# Reading a nanobody interface, substitution by substitution

The target is a plasmid stabilization protein from Sulfuricurvum, possibly one domain of it: MPHNIVYLEHAYTDLEIILDHIAEDSPSRAVEYLEFLKNGISKLSDFPHLGVMCKRKHIRRECRVLIIENYLVFYKIDEIVPTVIIGRVLHRSINYKTKKLF

The starting binder is a nanobody: EVQLVESGGGVVQPGGSLRLSCAASGFTIGDYMMYWYRQAAGIERELIASILTSGIIRYVDSVKGRFTISRDNSENTMYLQMNSLRAEDTGLYYCAAGRVDLRSDRPVGMYWGQGTLVTVSS

Computed backbone of the complex, before any changes:
């Protein structure tokens, strides 16, 4: 059964910042790239365990990380109400260990 | 039927000021990322200012301190106050609205206005 995908407010803002940053150089590339990220994240609906566990990234959290090129998608899985909860979408260069993820 | 209509363009001398408006219909501007772009003849559009749904505002370096983006949700209108205008600011000015609708299967997209012409010449 596919999981619903829910974006928390921080994840939405993260994606807006990514779009805004790319759109400075190319609005068409910004749209294409954000579609690419959205499509990559949408795979979690059918494959919620696709990301690696956060402890494999030395993060002391019950979460998973999906890696899409240079971006890390931090998420959790609710199996009872089958839902993937997207907490953050961050460039790999950001010090995410100091960030609130959810 | 999202629609964006720019106005306020015109001819102005260097050092002058103009205020551009972007009137939106078919959506609430507070729910969209809003942008100002400009395009000189024969050149690609360039982003000059943005205001995100959160209220975060960003400017490119060439307009910082001279241009101010704002929005009025009660009038569903975005503005660009342009001061200390220079010849290099000449071009078509477009507003754009970005939809990041993560709760639907609709594609990510940008909606564009028709543009308003700004000419800075003596």
């Amino acid at each position: 059964m596919p999981h619903n995908i829910v974006y928390l407010e921080h994840a939405y803002t993260d994606l807006e910042i990514i779009l805004d940053h790319i759109a400075e150089d190319s609005p068409s590339r910004a749209v294409e790239y954000l579609e690419f990220l959205k499509n990559g994240i949408s795979k979690l609906s059918d494959f919620p365990h696709l990301g690696v566990m956060c402890k494999r990234k030395h993060i002391r959290r019950e979460c998973r990380v999906l890696i899409i090129e240079n971006y890390l998608v931090f998420y959790k899985i609710d199996e009872i109400v089958p839902t993937v909860i997207i907490g953050r979408v961050l460039h790999r260069s950001i010090n995410y260990k100091t960030k609130k993820l959810f | 039927e999202v629609q964006l209509v720019e106005s306020g363009g015109g001819v102005v001398q260097p050092g002058g000021s103009l205020r551009l408006s972007c009137a939106a219909s078919g959506f609430t501007i507070g729910d969209y990322m809003m942008y100002w772009y400009r395009q000189a003849a024969g050149i690609e559009r360039e982003l000059i200012a943005s205001i995100l749904t959160s209220g975060i505002i960003r400017y490119v370096d060439s307009v910082k301190g001279r241009f101010t983006i704002s929005r009025d949700n009660s009038e569903n209108t975005m503005y660009l106050q342009m001061n200390s205008l220079r010849a290099e600011d000449t071009g078509l000015y477009y507003c754009a609205a970005g939809r990041v609708d993560l709760r639907s299967d609709r594609p990510v997209g940008m909606y564009w206005g028709q543009g308003t012409l700004v000419t800075v010449s003596s």

The site is largely helical. Target residues Glu16, Asp20 and Glu24 form an acidic stripe facing the binder's CDR2 loop, while CDR3 reaches the target's Tyr12, Leu15, Val31, Leu34 and Lys38. Numbering is sequential along each chain and follows no antibody scheme.

Every structure here is predicted, and every outcome comes from comparing computed interfaces rather than from measurement.

## Candidate 1

Q: What does p.Pro107Lys do in CDR3?

A: Predicted affinity is essentially unchanged. Proline grazes target Glu35 and Lys38. Lysine rests against that glutamate but forms no salt bridge, despite their opposite charges. The start remains the running best.

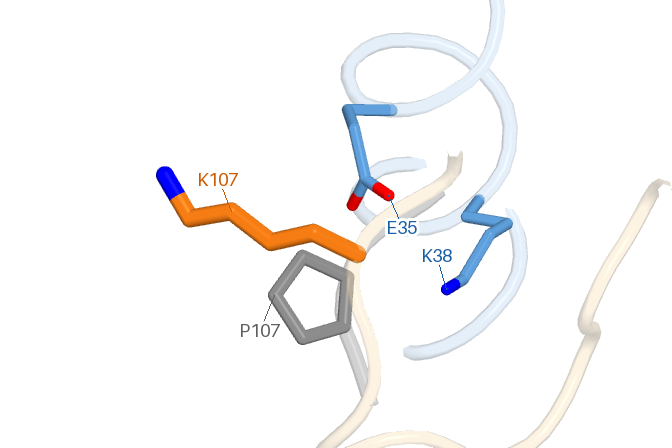
The p.Pro107Lys substitution, with the old side chain in gray, the new in orange, and target Glu35 and Lys38 in blue. Each close-up shows one of several predicted models, with close polar atoms joined by dashes; the description keeps to bonds found in a majority of the models.

## Candidate 2

Q: What follows when p.Gly98Leu adds a side chain to CDR3?

A: Predicted affinity rises sharply. Glycine has no stable target contact, and leucine only brushes target Val31. Elsewhere, binder Tyr35, Thr53 and Leu102 gain contacts, while Arg106 loses its backbone hydrogen bond to target Lys38. Leucine may therefore act indirectly, by steadying the loop. This becomes the running best.

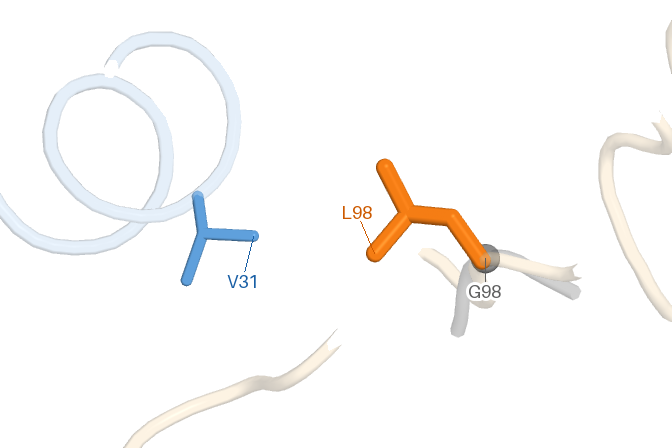
The p.Gly98Leu substitution beside target Val31.

## Candidate 3

Q: How do p.Thr53His in CDR2 and p.Gly109Glu in CDR3 fare together?

A: Expected affinity stays about level, so neither is kept. Histidine retains threonine's packing and backbone hydrogen bond to target Glu16, but loses the side-chain bond. Glutamate gives up glycine's faint contact with target Val31.

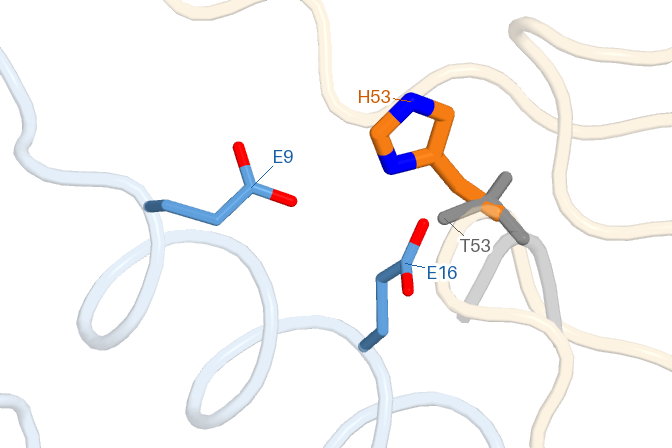
The p.Thr53His substitution with target Glu9 and Glu16.

## Candidate 4

Q: What if CDR2 takes neighboring rings, p.Leu52His and p.Thr53Tyr?

A: The pair is expected to reduce affinity greatly and is dropped. In the running best, leucine lies against target Glu16, Ile17 and Asp20, and threonine bonds to that glutamate. The variant cannot be placed reliably, so crowding by the rings is only a guess.

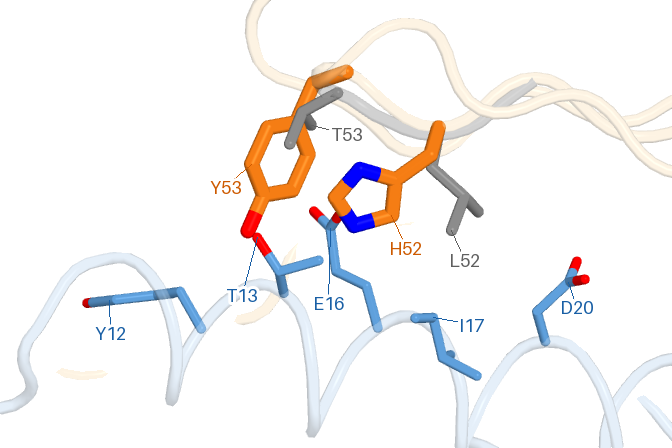
The p.Leu52His and p.Thr53Tyr variant laid onto the earlier pose, near target Glu16, Ile17 and Asp20.

## Candidate 5

Q: What comes of p.Arg99Leu with p.Leu102Val, both in CDR3?

A: Predicted affinity falls steeply, and the running best stands. Binder position 99 loses its light touch on target Leu34. The shorter valine leaves target Tyr7 and picks up Glu16 and Leu34. Nearby loop contacts rearrange, and new salt bridges apparently fail to compensate. Neither substitution can be blamed alone.

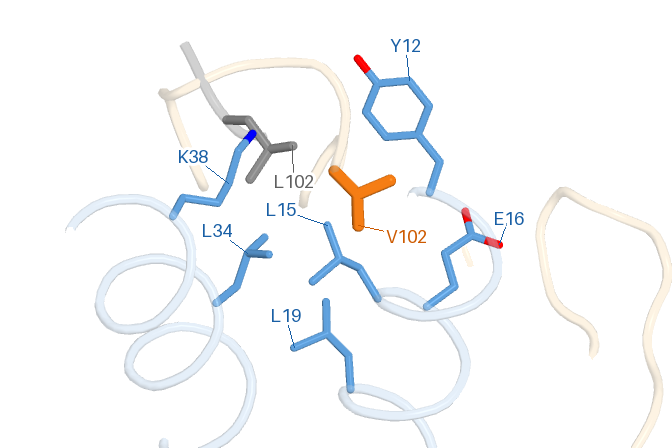
The p.Leu102Val substitution, with the old binder laid onto the new pose, near target Tyr12, Leu15, Glu16 and Leu34.

## Candidate 6

Q: And if p.Leu102Val is paired with p.Arg58Ser in CDR2?

A: This candidate is expected to reduce affinity and is set aside. Arginine forms salt bridges with target Asp20 and Glu24 and a hydrogen bond with His21, whereas serine scarcely reaches the aspartate. Valine keeps target Tyr7 and Tyr12 but loses Leu15 and Lys38. Either set of losses could matter.

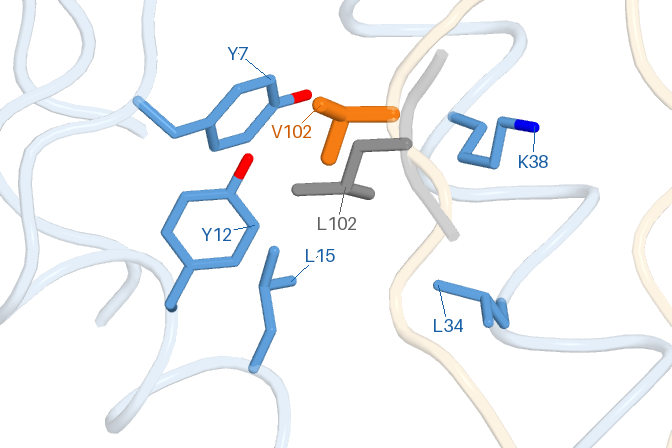
The p.Leu102Val substitution among target Tyr7, Tyr12, Leu15 and Lys38.

## Candidate 7

Q: How does the binder respond to p.Arg58Tyr in CDR2 with p.Val100Tyr in CDR3?

A: Its predicted affinity falls, and neither is retained. Binder Tyr58 hydrogen-bonds to target Glu24 but cannot form salt bridges. Binder Tyr100 extends valine's packing to target Leu15, Glu16 and Leu19. The added contact may not repay the loss of charge facing the acidic stripe.

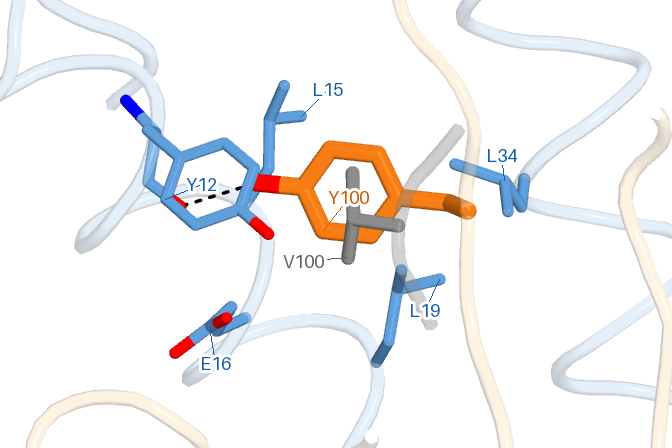
The p.Val100Tyr substitution with target Tyr12, Leu15, Glu16, Leu19 and Leu34.

## Candidate 8

Q: What does a positive charge from p.Thr53Arg do in CDR2?

A: Predicted affinity hardly moves, so threonine stays. Arginine exchanges hydrogen bonds to target Glu16 for salt bridges with target Glu9 and Glu16. The cost of ordering and dehydrating a long, charged side chain may cancel the gain.

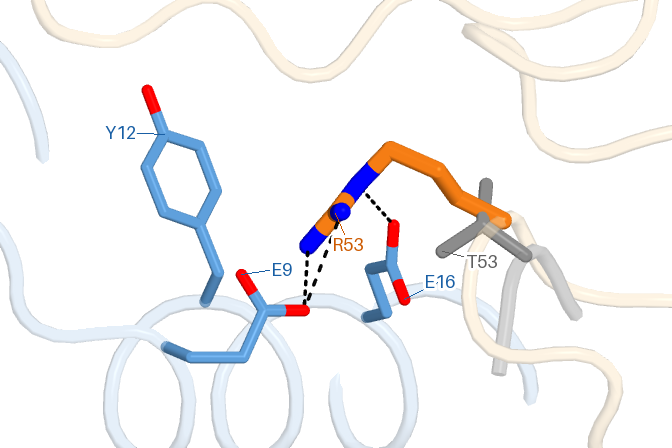
The p.Thr53Arg substitution near target Glu9, Tyr12 and Glu16.

## Candidate 9

Q: How does p.Met33His play out in CDR1?

A: It is expected to reduce affinity severely and is discarded. Methionine lies across target Glu16, Leu19 and Asp20, while the histidine variant has no dependable pose. A rigid, polar ring plausibly suits this spot less well than a nonpolar chain.

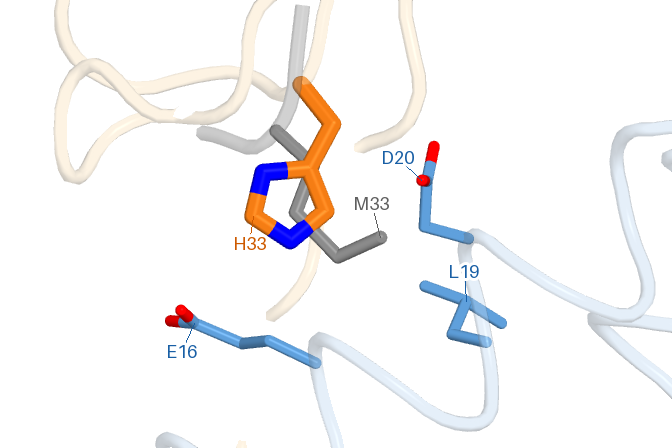
The p.Met33His substitution with target Glu16, Leu19 and Asp20.

## Candidate 10

Q: What happens when CDR3 receives p.Arg103Thr and p.Val108Pro?

A: Predicted affinity rises, and both enter the running best. Neither residue at binder position 103 holds a lasting target contact. Proline gives up valine's backbone hydrogen bond to target Glu35 but nestles against target Val31, Leu34 and Glu35. Broader packing and a stiffer loop could explain the gain, though threonine may contribute.

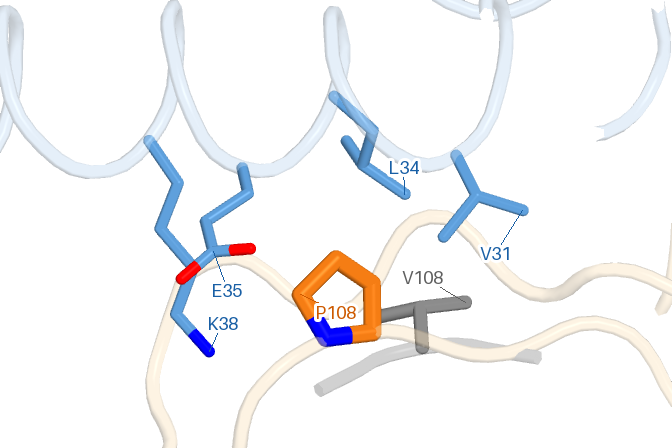
The p.Val108Pro substitution against target Val31, Leu34 and Glu35.

## Candidate 11

Q: Where do p.Leu52Trp in CDR2 and p.Leu102Glu in CDR3 lead?

A: Predicted affinity falls a long way, and both are rejected. Tryptophan preserves leucine's contacts and adds a hydrogen bond to target Asp20. Glutamate loses target Leu15, and binder Asp101 and Ser104 lose backbone bonds to target Lys38. A charge beside nonpolar surface may be costly, but so may tryptophan's bulk.

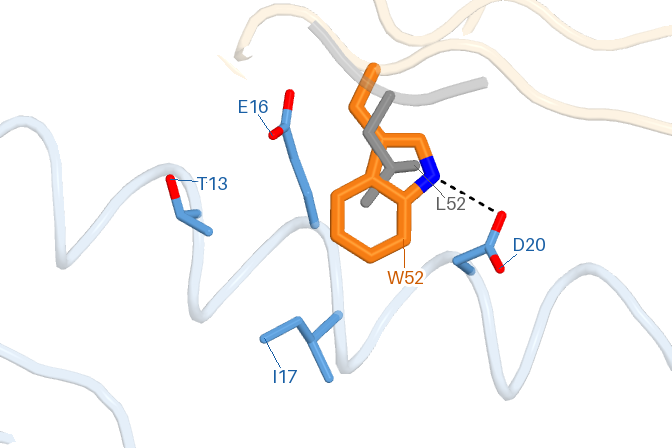
The p.Leu52Trp substitution near target Glu16, Ile17 and Asp20.

## Candidate 12

Q: What about p.Leu52Asp alone?

A: Aspartate is expected to reduce affinity, so leucine remains. Packing against target Glu16, Ile17 and Asp20 disappears, and a negative charge now sits near that glutamate. Repulsion and lost packing probably outweigh a new hydrogen bond from binder Tyr35 to target Asp20.

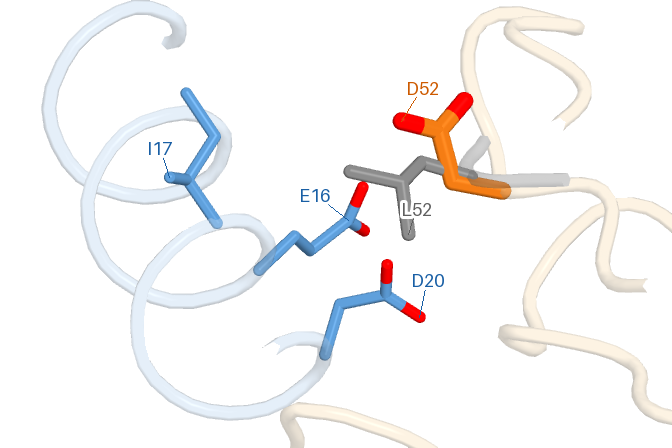
The p.Leu52Asp substitution beside target Glu16, Ile17 and Asp20.

## Candidate 13

Q: How does p.Arg99Leu fare alongside p.Ser104Gly in CDR3?

A: Predicted affinity falls, leaving the running best in place. Leucine loses arginine's glancing contacts with target Tyr12 and Leu34, while glycine keeps serine's backbone bond to target Lys38. Packing elsewhere shows both gains and losses, so the contacts offer no clear explanation.

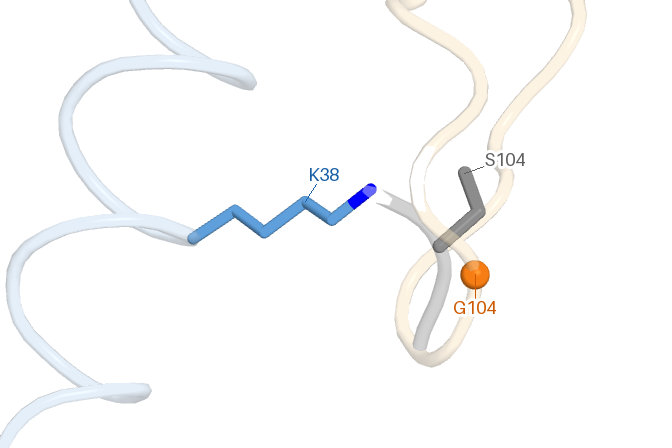
The p.Ser104Gly substitution next to target Lys38.

## Candidate 14

Q: What results from p.Ser50Tyr in CDR2 with p.Arg106Tyr in CDR3?

A: A large fall in predicted affinity rules the pair out. In the running best, serine hydrogen-bonds to target Asp20, and arginine's backbone bonds to target Lys38. The variant's placement is uncertain. Tyrosine may be too large for serine's space, but that cause is not isolated.

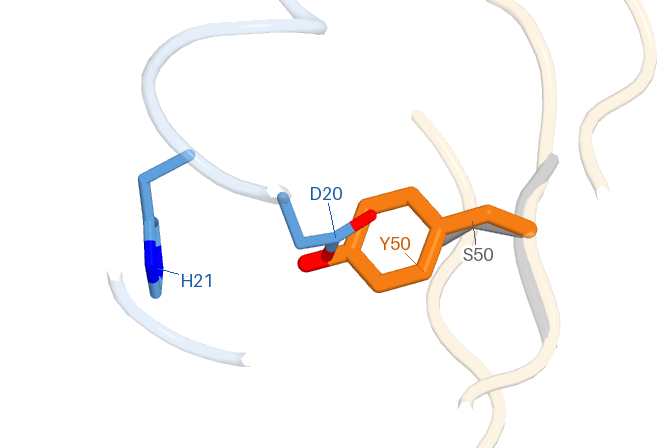
The p.Ser50Tyr substitution, with the variant laid onto the earlier pose, near target Asp20 and His21.

## Candidate 15

Q: What is the effect of p.Tyr35Phe in CDR1 with p.Gly109Ser in CDR3?

A: Together they are expected to enhance affinity, and both join the running best. Like the residues they replace, phenylalanine contacts target Ala23 and serine skims target Val31. Binder Met33, Ile56 and Met110 gain packing against target Asp20, Ile17 and Val31, respectively. This suggests closer seating, attributable only to the pair.

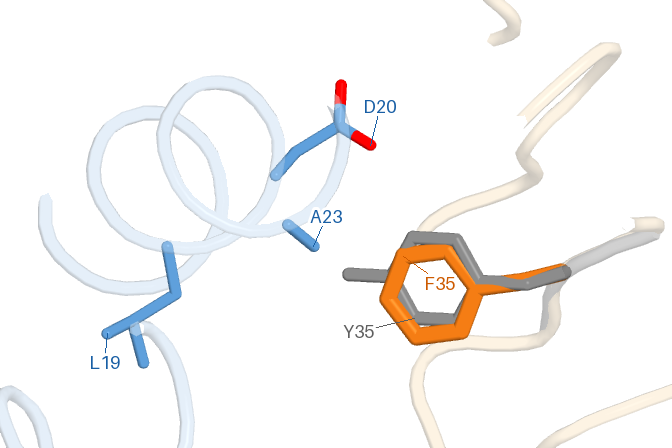
The p.Tyr35Phe substitution with target Leu19, Asp20 and Ala23.

## Candidate 16

Q: How do p.Met33Ile in CDR1 and p.Ser54Ala in CDR2 compare with the running best?

A: Predicted affinity is much the same, and neither is adopted. Isoleucine keeps target Glu16 but loses Leu19 and Asp20. Binder Leu98 now reaches target Leu19, perhaps compensating. Alanine, like serine, only grazes target Thr13 and Glu16.

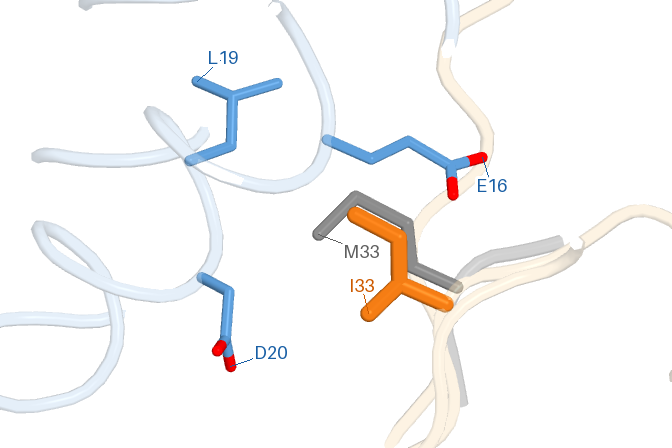
The p.Met33Ile substitution near target Glu16, Leu19 and Asp20.

## Candidate 17

Q: What does p.Met33Asn do at the same CDR1 position?

A: Predicted affinity falls, so methionine stays. Asparagine also contacts only target Glu16, and binder Thr53 and Arg106 lose backbone hydrogen bonds to the target. Taken with histidine and isoleucine, this suggests that the position prefers a nonpolar side chain.

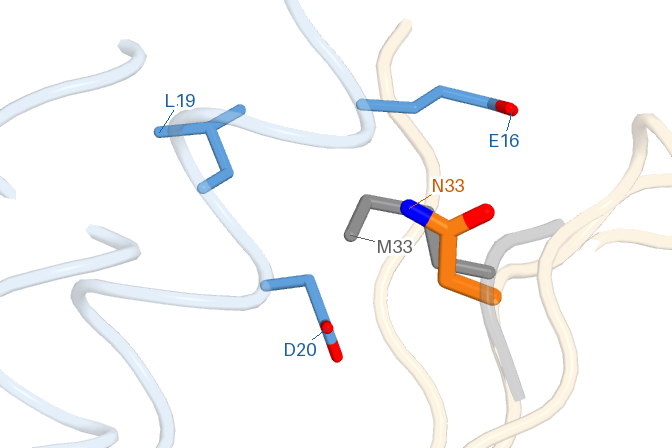
The p.Met33Asn substitution beside target Glu16, Leu19 and Asp20.

## What the predictions favor

Candidate 15 ranks best overall, with predicted affinity far above the start. It carries p.Tyr35Phe, p.Gly98Leu, p.Arg103Thr, p.Val108Pro and p.Gly109Ser.

Its sequence is: EVQLVESGGGVVQPGGSLRLSCAASGFTIGDYMMFWYRQAAGIERELIASILTSGIIRYVDSVKGRFTISRDNSENTMYLQMNSLRAEDTGLYYCAALRVDLTSDRPPSMYWGQGTLVTVSS

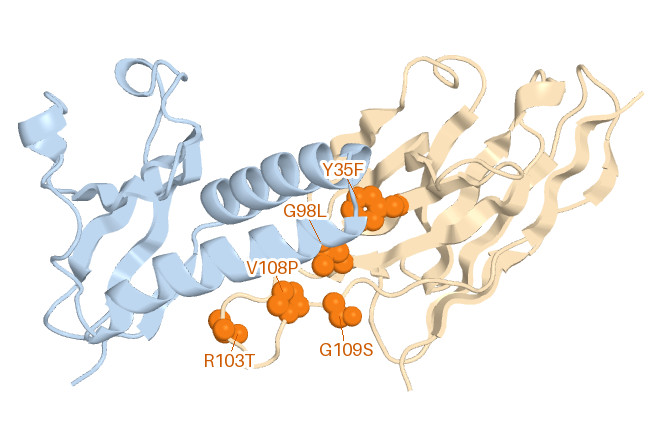
The whole final complex, with the target in pale blue, the binder in pale orange and side chains that differ from the start as orange spheres.

Along the target's acidic stripe, the predictions favor a binder with nonpolar Met33 and Leu52, a small hydrogen-bonding Ser50, and positive Arg58 pairing with target Asp20 and Glu24. Binder position 53 is more tolerant, though extra positive charge brings no clear gain.

In CDR3, they favor hydrophobic Leu98, Val100, Leu102, Pro108 and Met110 over the target's Tyr12, Leu15, Val31 and Leu34, with the loop backbone bonding to target Lys38. Binder Phe35, Tyr37 and Trp112 cover target Ala23 and Pro27. Leucine at binder position 98 is the only improvement isolated to one substitution.

They argue against polar replacements at binder position 33 and negative charge at 52. With less certainty, because these changes come in pairs, they also disfavor rings at 50 or 52, removing arginine from 58 or 99, and shortening or charging the binder's Leu102.